Client: How can a small helical binder cover a patch of greasy and aromatic side chains bordered by charges and polar loops? The patch belongs to an arthropod tRNA (uracil(54)-C(5))-methyltransferase.

Target: MEETLLDMKFQVSPEAFFQINVPATEVLYSMVADLVNASSSATVLDICCGTGTISLCLAKKGAKVIGIEMCPEAVENARLNATNNGLPDVAFICGKAEDVIHTAIMKCNTSEIIAVVDPPRAGLHQKVLKAIRATSKIKKLIYVSCNSNAAYTNFVDLCRTPSNNYRGCPFYPVQAMVVDMFPHTPHKELVMVFERVENLET

Starting binder: DDDDDDDEEDDEEDEKELKRLQRKLKRYFRRARRINRKLLRDPDDEELQEELEEVLKIIVRILERYERVEAKLQ

Consultant: It has to fit that surface while finding partners for any polar groups it buries. All structures and binding effects here are computed, not measured.

Client: Take the binder changes Phe29→Asp and Tyr66→Leu. Phe29 lies against target Pro173, Val174, Gln175, Ala176 and Met192, and Tyr66 against Val178.

Consultant: Predicted affinity falls sharply, and no reliable pose emerges. Burying a charge in that largely nonpolar patch is the likely cost, though Leu66 may contribute.

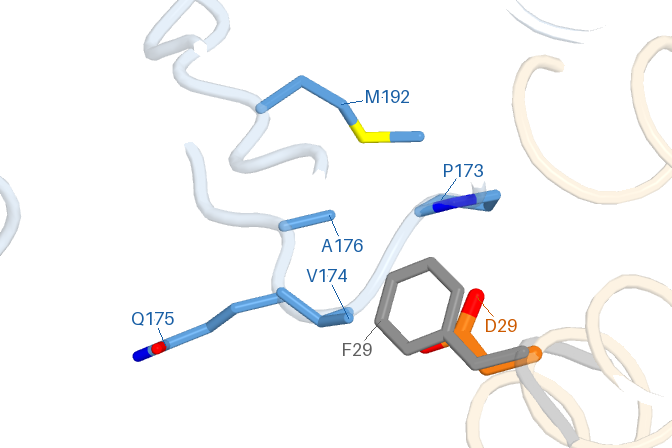
Phe29→Asp beside target Pro173 to Ala176 and Met192, with the old side chain gray, the new one orange and target residues blue. Here and below, any dashes link polar atoms that lie close in one sampled model; the description keeps to bonds found in a majority of the models.

Client: What about Ile59→Tyr with Leu63→Trp? Ile59 touches target Met192, and Leu63 meets Ala176 and Leu190.

Consultant: A large predicted loss, with the binder's placement uncertain. Either bulky ring could crowd the target's strands.

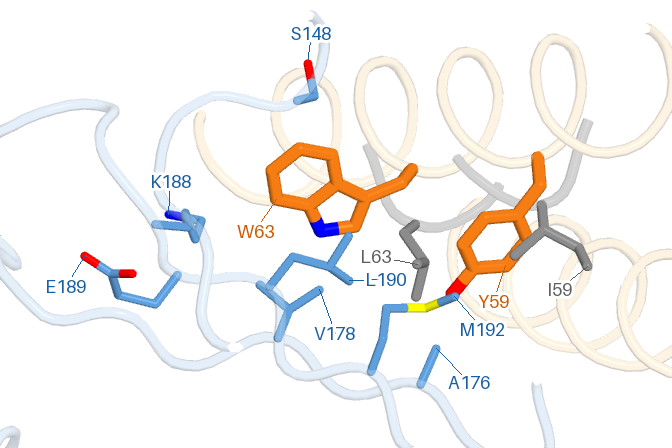
Ile59→Tyr and Leu63→Trp near target Ala176, Leu190 and Met192.

Client: And Glu53→Val, Leu56→Ala and Gln74→His? Glu53 rests on target Val156, Leu56 on Val156, Cys159 and Pro173, and Gln74 on Asp180.

Consultant: This mutant ranks far lower and lacks a dependable pose. Alanine probably leaves a hollow where Leu56 bridges the target's helix and strand, but the changes aren't separated.

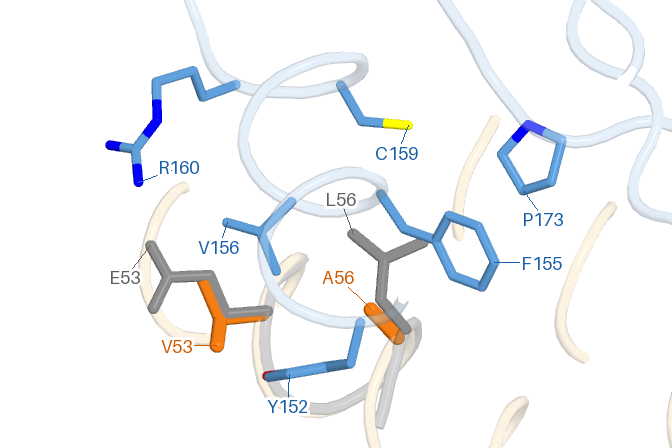
Leu56→Ala and Glu53→Val, laid onto the earlier pose, near target Val156, Cys159 and Pro173.

Client: Arg33→Phe and Arg37→Leu? Both arginines touch target Leu200, and Arg33 also meets Tyr172.

Consultant: Predicted affinity falls, and the docking is uncertain. This edge may suit long side chains that offer a carbon stem while keeping a charged tip in water.

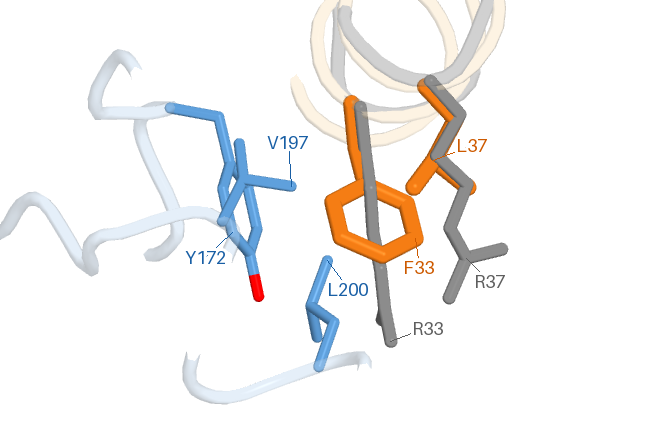
Arg33→Phe and Arg37→Leu, laid onto the earlier pose, near target Tyr172 and Leu200.

Client: How about Lys57→Arg with Leu63→Phe? Lys57 lies along target Tyr152, and Leu63 against Ala176 and Leu190.

Consultant: It ranks lower, without a trustworthy pose. Arginine keeps the charge, so I suspect the rigid ring fits poorly at 63.

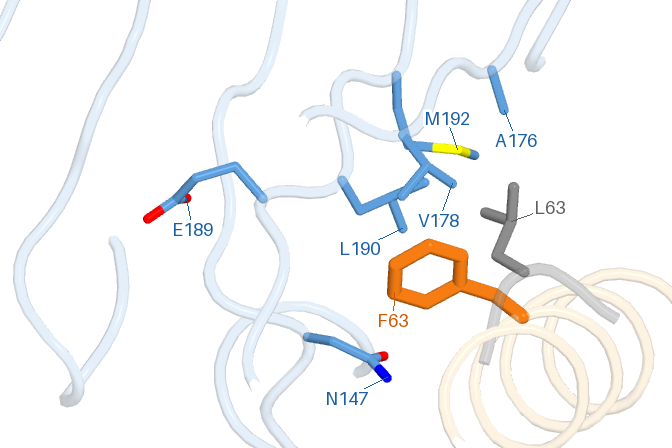
Leu63→Phe near target Ala176, Leu190 and Met192.

Client: Suppose Leu52→Phe, Leu63→Asn and Glu64→Arg. Leu52 touches target Cys159, Leu63 has those same strand contacts, and Glu64 has no steady partner.

Consultant: The predicted loss is large, and no convincing complex forms. A polar amide may be unwelcome in leucine's nonpolar seat, though either companion could share the blame.

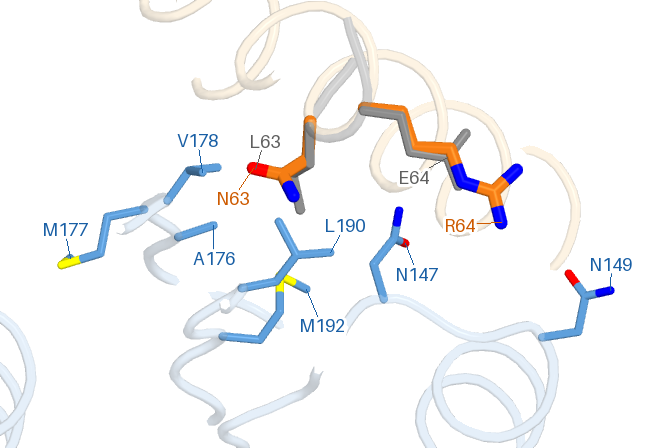
Leu63→Asn and Glu64→Arg, laid onto the earlier pose, near target Asn147, Ala176 and Leu190.

Client: Phe29→Tyr and Lys57→Asp? The old residues cover the target's Pro173 patch and Tyr152, respectively.

Consultant: Predicted affinity falls, with no secure pose. Tyrosine might bury an unpaired hydroxyl, while aspartate lacks lysine's long stem for lying against a ring.

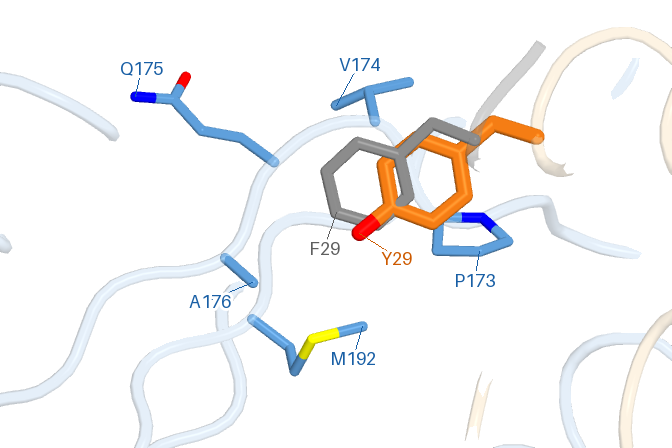
Phe29→Tyr beside target Pro173 to Ala176 and Met192.

Client: What of Lys19→Arg, Leu40→Lys and Glu70→Leu? Lys19 makes no steady contact, Leu40 touches target Val197, and Glu70 only grazes Val178.

Consultant: A large predicted gain makes this mutant the current lead. Lys40 keeps Val197 and hydrogen-bonds to the target's Leu200 backbone, Leu70 settles on Val178, and Arg19 stays free. Binder Arg37 also bonds to the Glu201 backbone, and Arg41 reaches Thr202, though some contacts go, including Asn36's bond to target Phe171. A better hold on the target's tail and better cover for Val178 could both help.

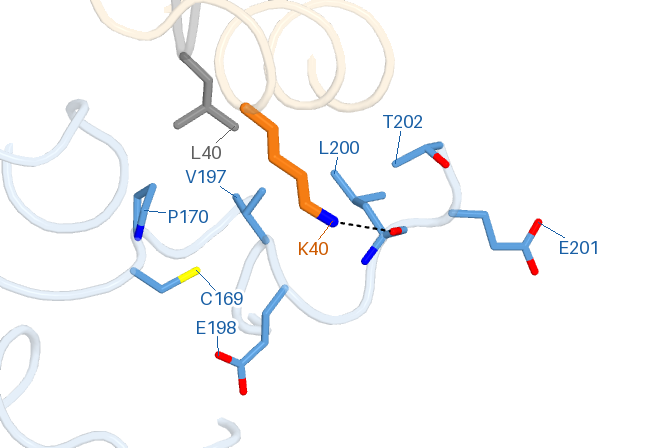
Leu40→Lys near target Val197, Leu200, Glu201 and Thr202.

Client: On that background, Asp1→Ser and Phe29→Leu? Asp1 has no lasting contact, and Phe29 spans target Pro173 to Ala176 and Met192.

Consultant: It ranks higher, and both changes carry forward. Leu29 keeps Pro173, Val174 and Gln175 but leaves Ala176 and Met192. Binder Leu25 now covers Ala176, and Leu63 reaches Met177. With Ser1 unengaged, I infer that a smaller, still nonpolar residue at 29 lets its neighbors settle in.

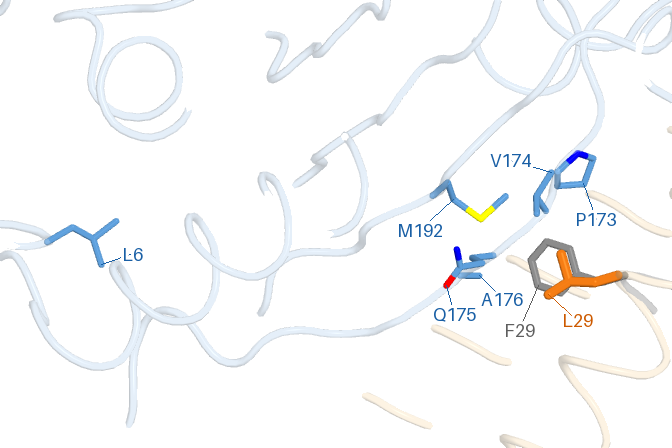
Phe29→Leu near target Pro173, Val174 and Gln175.

Client: Leu63→Gln with Glu64→Met? In the current lead, Leu63 touches target Ala176, Met177 and Val178, and Glu64 hydrogen-bonds to Ser148.

Consultant: Predicted affinity falls steeply, leaving no credible pose. Methionine cannot match that hydrogen bond, and glutamine puts polarity on a greasy surface. Position 63 appears to need both leucine's shape and its hydrophobicity, although it never changes alone.

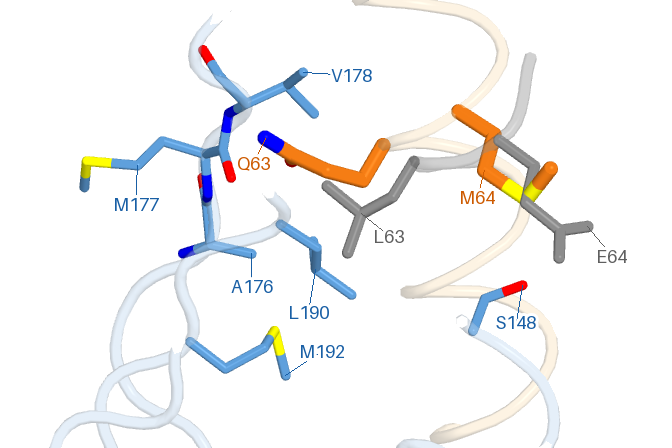
Leu63→Gln and Glu64→Met near target Ser148, Ala176, Met177 and Val178.

Client: Glu12→Arg and Glu15→Arg, where neither glutamate steadily touches the target?

Consultant: The ranking is essentially unchanged, so the current lead stays. The arginines find no partners either, which probably explains why reversing the charges matters so little.

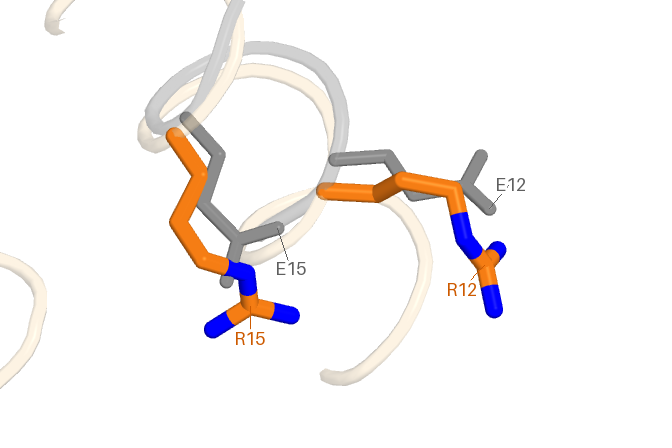
Glu12→Arg and Glu15→Arg, with no target residue close enough to draw.

Client: Asp45→Asn and Gln74→Asn? Asp45 has no steady partner, while Gln74 hydrogen-bonds to target Asp180 and touches Pro183.

Consultant: Predicted affinity holds level, and neither is kept. Asn45 stays free, and the shorter Asn74 retains Pro183 but loses the bond. An exposed bond at the chain's end may be worth little when water can replace it.

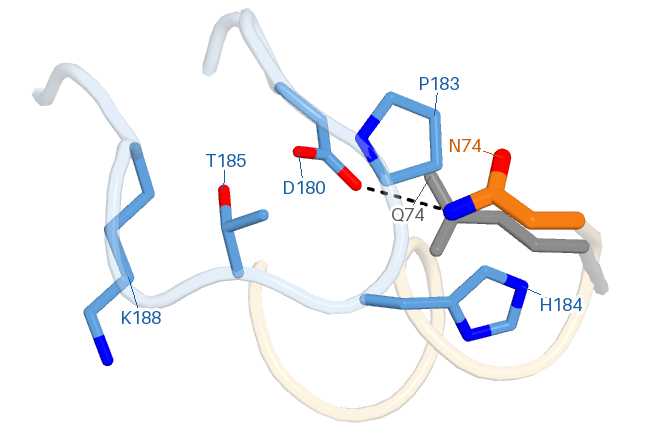
Gln74→Asn near target Asp180 and Pro183.

Client: Gln22→Glu and Asn36→Met? Gln22 is unengaged, and Asn36 sits against target Tyr172 and Val197.

Consultant: Predicted affinity rises, making this the current lead. Met36 keeps both contacts and adds Pro170, while Glu22 finds no partner. A flexible nonpolar side chain plausibly fills this nook better than an amide whose backbone bond is already gone.

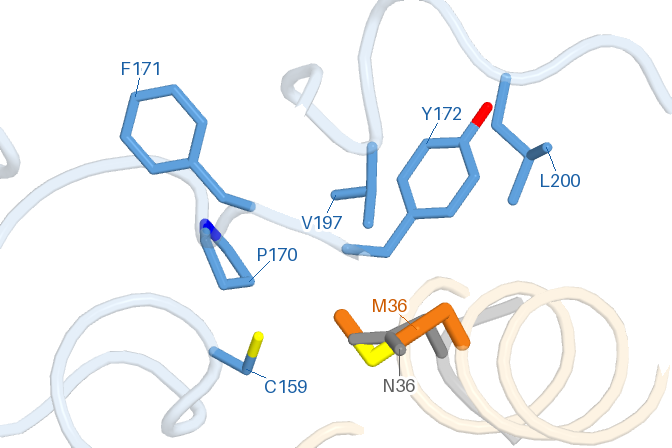
Asn36→Met among target Pro170, Tyr172 and Val197.

Client: Arg33→Lys and Glu54→Arg? Arg33 lies on target Tyr172 and Leu200, and Glu54 has no regular contact.

Consultant: There is no clear predicted gain or loss, so neither carries forward. Lys33 makes the same contacts and Arg54 stays free, suggesting that either long basic side chain serves at 33.

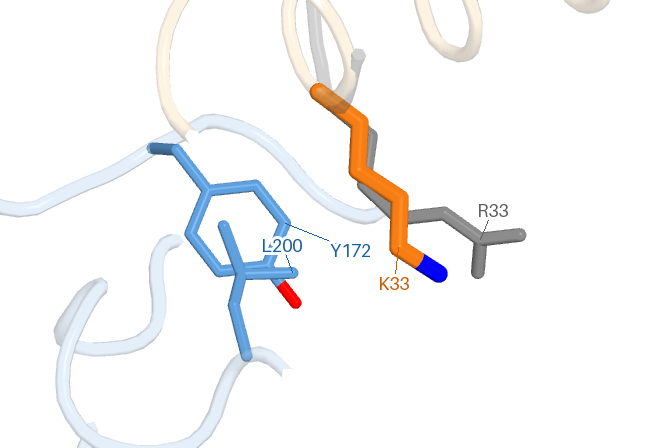
Arg33→Lys beside target Tyr172 and Leu200.

Client: And Glu15→Arg, Arg33→Lys and Tyr66→Gln? Glu15 is unengaged, Arg33 meets target Tyr172 and Leu200, and Tyr66 rests on Val178.

Consultant: It ranks about the same, and the current lead stands. Arg15 stays free, Lys33 keeps both partners, and Gln66 only brushes Val178. Binder Leu70 picks up Val178 and Lys40 reaches Thr202, perhaps compensating.

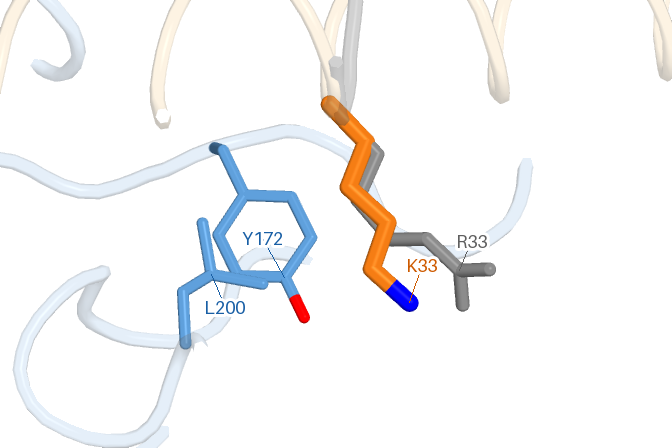
Arg33→Lys, from the mutant that also alters positions 15 and 66, beside target Tyr172 and Leu200.

Client: Which design is best overall?

Consultant: The one combining Asp1→Ser, Lys19→Arg, Gln22→Glu, Phe29→Leu, Asn36→Met, Leu40→Lys and Glu70→Leu. It ranks far higher than the start, with a confidently predicted interface, although Lys40 and Leu70 are not steady contacts in that model.

Its sequence: SDDDDDDEEDDEEDEKELRRLERKLKRYLRRARRIMRKLKRDPDDEELQEELEEVLKIIVRILERYERVLAKLQ

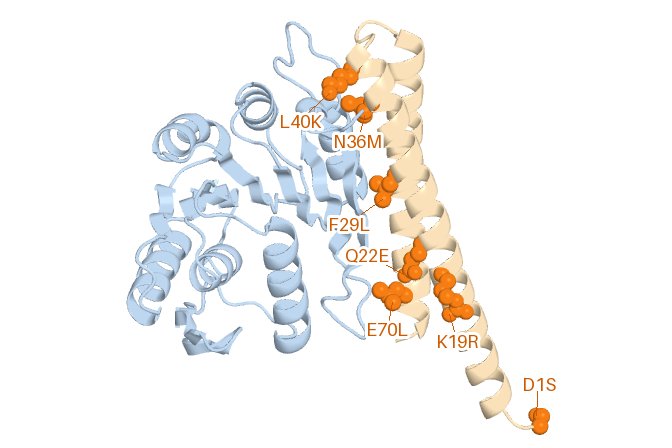
The whole final complex, with the target pale blue, the binder pale orange and side chains differing from the start as orange spheres.

Client: So what does this target want from a binder?

Consultant: The predictions favor a nonpolar core carried on two helices. Binder Leu29 and Leu56 flank target Pro173, Leu63 covers Ala176 to Val178 and Leu190, and Met36 fits among Pro170, Tyr172 and Val197. Ile59 and Val60 cover Met192, Tyr152 and Phe155.

At the rim, they favor long, charged side chains: arginine or lysine at 33, Arg37 by the target's tail, Lys57 along Tyr152 and Glu64 by Ser148. Positions 12, 15, 45, 54, 66 and 74 look more forgiving.

They disfavor charge or a hydroxyl at 29, rings or amides at 63, a bulky ring at 59, shrinking 56, and making 33 and 37 greasy together. Each of these lessons is an inference from changes made in combination.